Redesigning a minibinder against a Vibrio DUF3024 protein

A tryptophan on a strand is the landmark of this site, which is otherwise built from helices and loops. The target is a DUF3024 domain-containing protein from Vibrio, possibly a single domain of it, and the binder is a 92-residue minibinder. All structures and binding outcomes here come from computation, not measurement.

Target: MSVVNLILHQLEKAAELACHRRNQNLPFEVGTANYAVVEQGVVFMQNHYKMDSNHSDYSSVVAKITYTEHPLYWSLWLRQETQGTETWIPYEYLSGSRTLKEVIEVVVMDPHNSIWFQK

Starting binder: GLSLKEIFKELKDKMKELLEENGSDEEDYDVIYEFDYFLEVFLEDDDDDGDDFPSPEDIRELFDYLIDQYNPSDEIGNKLKSLFNKFLKELD

Modelled complex:
């Protein structure tokens, strides 16, 4: 397995565990956390459900983690909609880190309620 | 013997001691923290088939990669690689 595959695998496993940690005590009104792998990153999204149904009403993209090399650096972005146009903006309280763990903990803890509680 | 988790904890502590003894910058500790987190994620993986845990060769390549990415001084980098090579011999 190449080192690049190990880094991408690490990121995917970290994102999966982050979603598990969010979902353990997540209130129904915020939905459930999920992720998807993208080029050099992962995207986080919420699935929103009706109270009496296991089916998602809709999904919202909320954040992503990307990385660059030379040096290794992890960036955290929030999804923002302005005038019908969706963009990625740096997370104000931690736009990036040299360590993945620091970024993952921010996504899980959401200490300012601004990653998963947009709008 | 020691469990794999206990062995990795001992390695982390010795690497921190090495950096502390050499008066290393805070940035030099990032290689230790990232490496530790990488292994922590693999150890917490609930895949029972066991083939997701990196081989010793993959772990070595990862460590060398992280040293190159975080670029501590040549002296610190060489000392960390030497300590890590001793650790790998204990895994065999």

The binder's second helix runs from the target's R98 and T99, past W74 and L100, to the helical face bearing Q10 and K13. Its third helix reaches the target's V3, I7 and the loop around H70. Every mutation is in the binder, and each mutant is compared with the incumbent, the best design so far.

1. L39D and Y70H come together. L39 has no steady target contact, while Y70 lies against target R98 and hydrogen-bonds to its backbone. The mutant is far inferior by the score and is dropped. No reliable bound arrangement emerges, so there are no new contacts to read. A charge replacing leucine could upset the binder's own core, but the two effects cannot be separated.

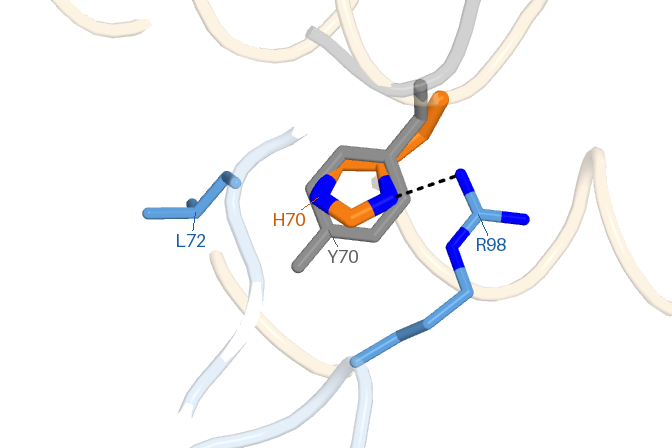
Y70H near target L72 and R98, with the old side chain gray, the new one orange and target residues blue. Dashes in these pictures mark polar contacts in a single prediction; the text counts only contacts that most of the models share.

2. L62Y replaces a third-helix leucine that only grazes target V3 and I7. It is predicted to improve binding, and the mutant becomes the incumbent. The tyrosine rests on target L6 and hydrogen-bonds to Q10, while binder D58 picks up target M1 and L6. The longer side chain probably bridges a gap, offering a ring to the leucine and a hydroxyl to the glutamine.

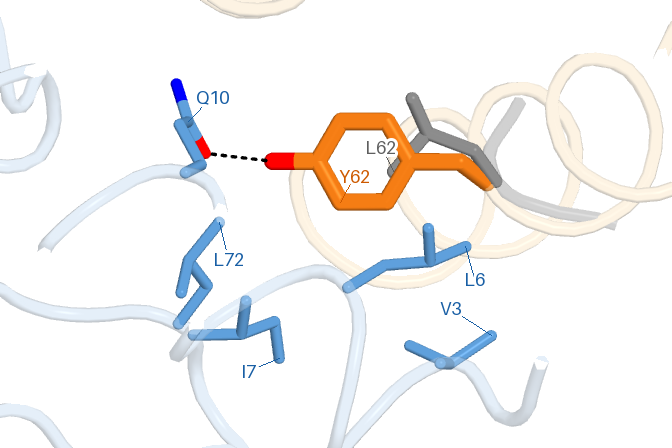
L62Y with target V3, L6, I7, Q10 and L72.

3. E34Q and Y37F alter the middle of the second helix. E34 touches target L72 and T99 and hydrogen-bonds to W74 and the L100 backbone; Y37 covers target A14, L100 and K101. The pair is predicted to be harmless, without displacing the incumbent. Q34 keeps the L100 bond and trades W74 for Q10, and F37 keeps the ring's contacts and adds target I104. Neither the charge nor the hydroxyl seems essential, though the changes could offset each other.

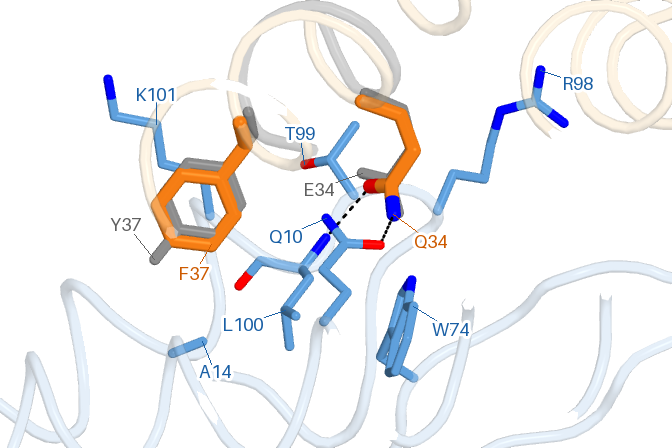
E34Q and Y37F with target Q10, A14, W74, R98, T99, L100 and K101.

4. E34L replaces that same hydrogen-bonding glutamate, and V41I enlarges a valine sitting on target K13, A14 and L17. Together they are predicted to destabilize the complex severely and are discarded. L34 touches only target T99, I41 loses L17, and binder E40 loses its salt bridge to target K101. Leucine cannot satisfy the polar groups that E34 served, a plausible cause, although isoleucine may also fit poorly.

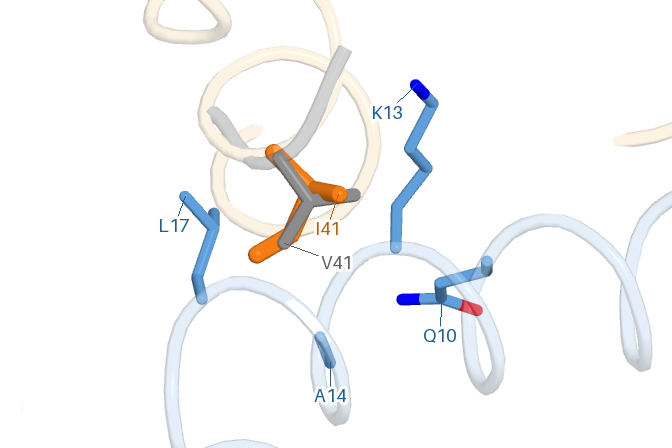
V41I with target Q10, K13, A14 and L17.

5. Y37N puts a small amide in place of the ring on target A14, L100 and K101. This is predicted to impair binding, so the incumbent stays. Asparagine reaches only K101, and binder D30 lets go of target R98 and T99. Since phenylalanine preserves the packing, the likely loss is the ring's nonpolar cover over A14 and L100.

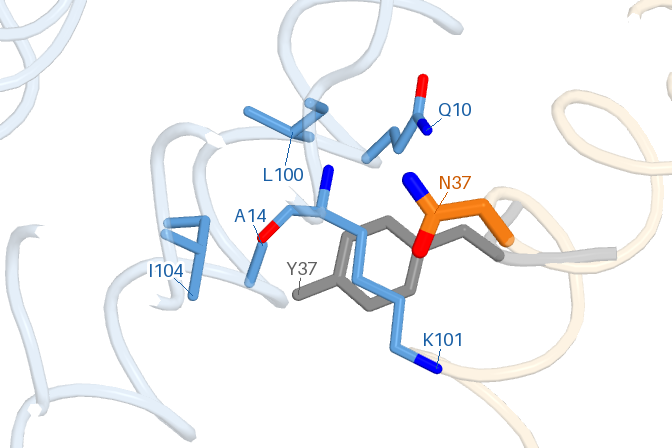
Y37N with target Q10, A14, L100, K101 and I104.

6. D45A is paired with Q69E. D45 forms a salt bridge with target K13; Q69 hydrogen-bonds to target H70 and the L72 backbone, and also leans on L72. The mutant is superior by the score, and both mutations carry forward. A45 merely brushes target K13 and L17, binder E69 packs against H70 and keeps that hydrogen bond, and binder Y70 gains target L72. Alanine may favor the helix and glutamate may suit the histidine, but neither can be credited alone.

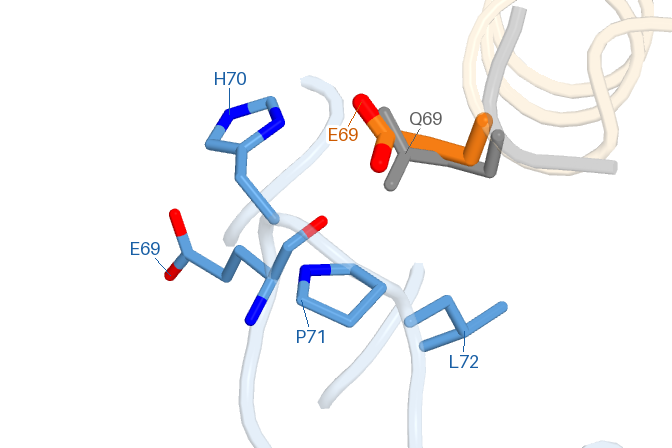
Q69E with target E69, H70, P71 and L72.

7. Y29R changes a second-helix residue with no lasting hold on the target. The mutation is predicted to boost binding and joins the incumbent. Arginine makes no steady contact either. Elsewhere, binder P54 gains target L6 and binder E69 bonds to the L72 backbone, while binder D30 loses its R98 salt bridge and E34 loses some packing. These shifts do not clearly explain the gain.

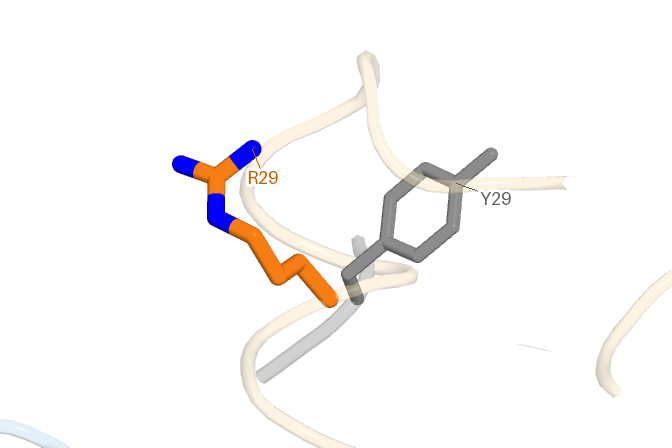
Y29R, with no target residue close enough to be drawn.

8. E34N shortens and neutralizes the side chain bonded to target W74 and the L100 backbone. The model predicts it to be harmful, and it is not kept. Asparagine loses both bonds and turns to the target's R98 backbone instead. Glutamine, equally neutral but one carbon longer, still reaches L100, so length probably matters more than charge.

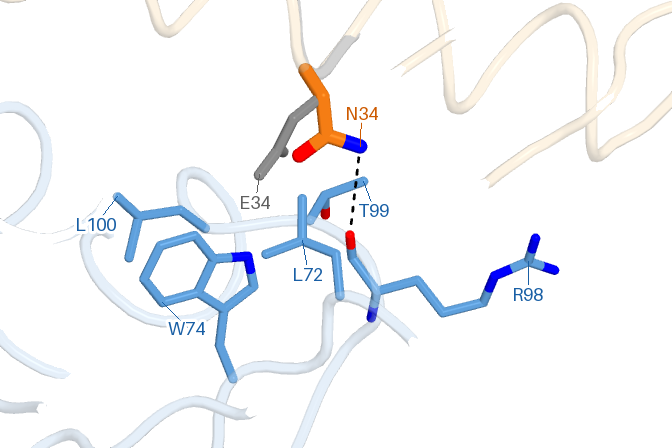
E34N with target L72, W74, R98, T99 and L100.

9. E44F and E69L make two glutamates nonpolar. Binder E44 touches target L17, and binder E69 bonds to target H70 and the L72 backbone. The pair is predicted to diminish binding sharply, leaving the incumbent in place. F44 spreads over target E16, L17 and H20, while L69 only packs against L72. Binder E34, though unchanged, loses both its hydrogen bonds. The new bulk may shift the binder away from that anchor, with either mutation possibly responsible.

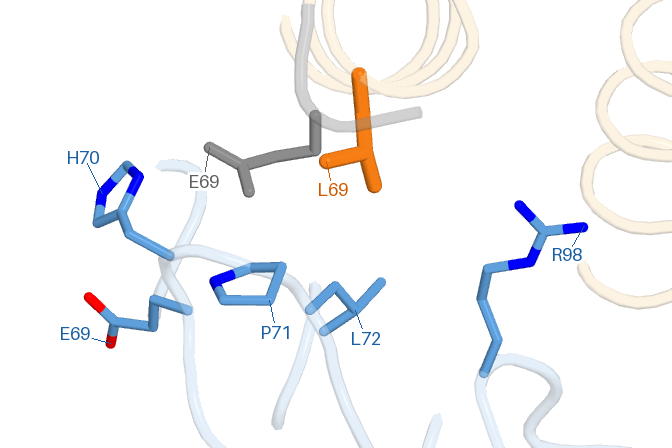
E69L with target E69, H70, P71, L72 and R98.

10. E27D trims a second-helix glutamate that now has no consistent target partner. Predicted binding is essentially unchanged, and E27 stays. Binder D27 and D30 both form salt bridges with target R98. Such pairs at the rim probably earn little because water competes for the charges.

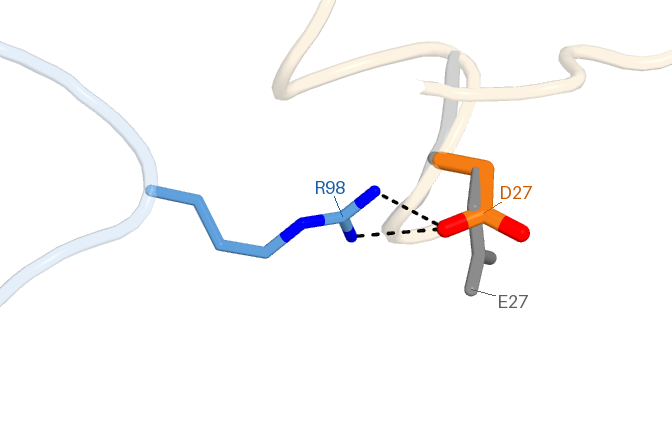
E27D with target R98.

11. Y70F removes the hydroxyl from a residue that packs on target L72 and R98 and bonds to the R98 backbone. The score puts it about level with the incumbent, which is retained. Phenylalanine loses the bond but keeps both packing contacts, suggesting that the ring supplies most of what this position offers.

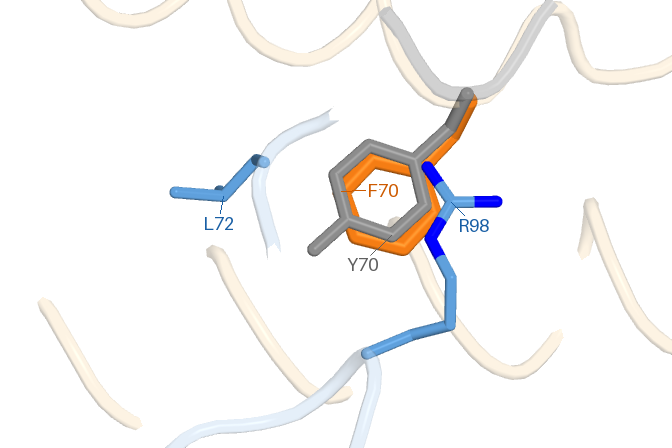
Y70F with target L72 and R98.

12. D52S changes a binder loop aspartate that is salt-bridged to target K13. It is predicted to be harmless but is not adopted. Serine gives up the lysine and just skims target H9. This charge pair, on a presumably flexible loop, appears dispensable.

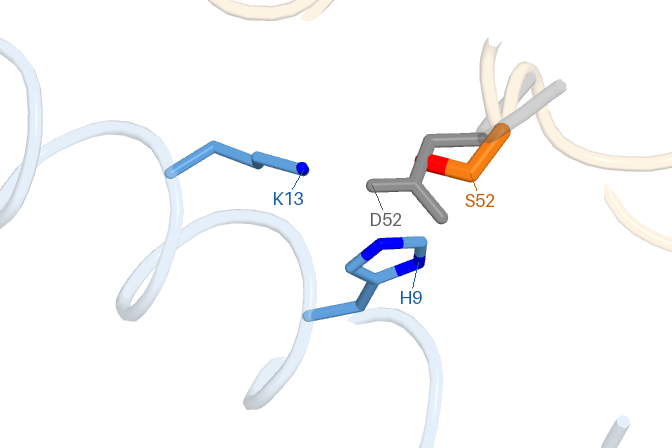
D52S with target H9 and K13.

13. E69G strips the side chain from the binder residue that engages target H70 and the L72 backbone. The complex is predicted to be about as stable as before, and the incumbent stands. Glycine makes a backbone hydrogen bond to target R98, and binder Y65 packs on target E69. The glutamate's bonds thus seem replaceable, and their loss alone is unlikely to explain mutant 9.

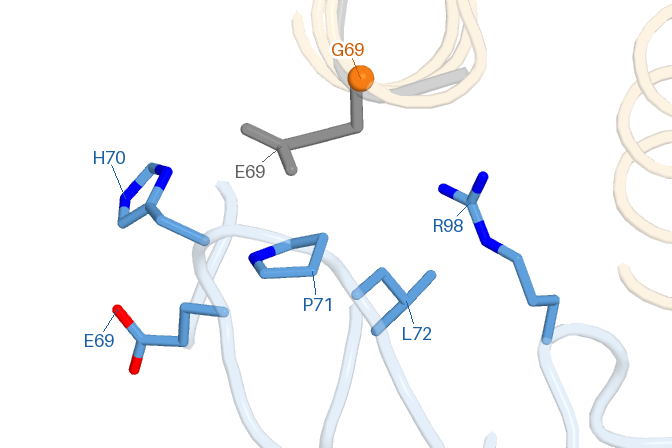
E69G with target E69, H70, P71, L72 and R98.

14. D30N neutralizes an aspartate resting on target T99. The mutant is neither superior nor inferior by the score and is set aside. Asparagine holds the same contact, and binder E27 pairs with target R98. Shape seems to be enough here.

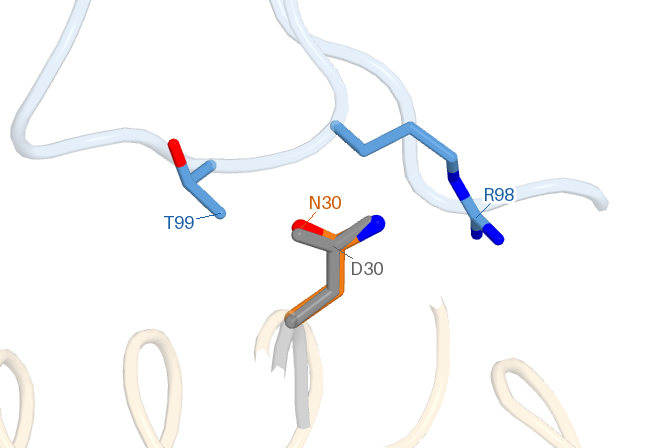
D30N with target R98 and T99.

15. I59L swaps a third-helix isoleucine that scarcely reaches target L6. It is predicted to leave binding much the same, so I59 remains. Leucine has no steady target contact, and there is probably little at stake in so marginal a position.

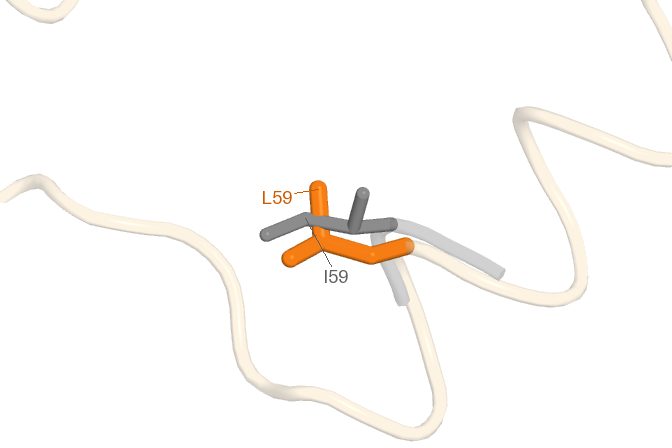
I59L, with no target residue near enough to be drawn.

16. F42R accompanies E69Y. F42 lies on target H9 and Q10, and binder E69 bonds to target H70 and the L72 backbone. The combination is predicted to impair binding greatly and is rejected. R42 hydrogen-bonds to H9 and Q10, and Y69 sits on target P71. Meanwhile binder E34 loses target W74, and binder A45 and D52 lose their packing on K13. Lost aromatic packing at 42 or crowding at 69 could each be to blame.

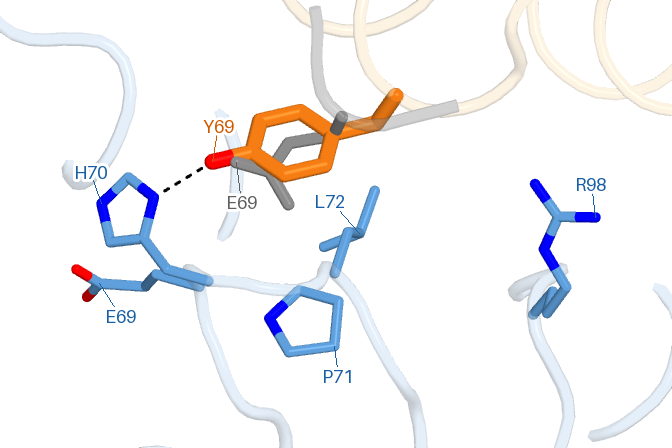
E69Y with target E69, H70, P71, L72 and R98.

The best design overall is mutant 7, carrying Y29R, D45A, L62Y and Q69E. It is far superior to the start by the score, and its interface is predicted with confidence.

Final binder: GLSLKEIFKELKDKMKELLEENGSDEEDRDVIYEFDYFLEVFLEADDDDGDDFPSPEDIREYFDYLIDEYNPSDEIGNKLKSLFNKFLKELD

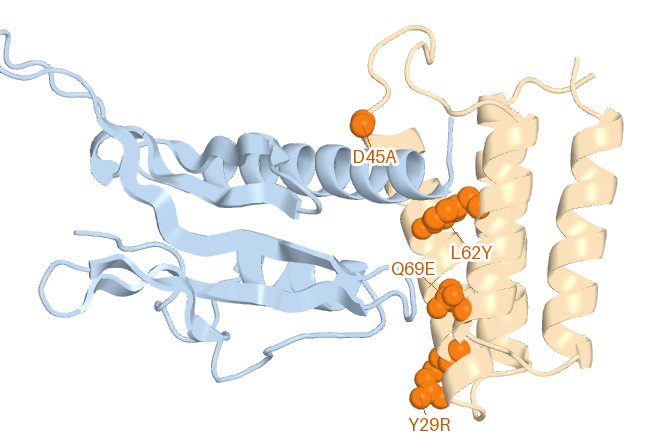
The whole final complex, with the target pale blue, the binder pale orange and side chains that differ from the start as orange spheres.

For this target, the predictions favor aromatic packing around a polar anchor. Binder position 34 wants a long polar side chain that reaches the target's L100 backbone, with glutamate also bonding to W74. Position 37 wants a ring over target A14 and L100, and 62 a tyrosine spanning target L6 and Q10. Either tyrosine or phenylalanine serves at 70, against target L72 and R98. Binder F38, V41, F42 and Y65 complete the modelled packing, though none is tested alone.

Salt bridges to target K13 and R98 appear optional, and binder position 69 accepts glutamate or glycine. Arginine at 29 is favored for reasons that remain unclear. The predictions argue against asparagine at 34 or 37. On the weaker evidence of paired mutations, they also caution against leucine at 34, bulky hydrophobic residues at 69, and charges replacing L39 or F42.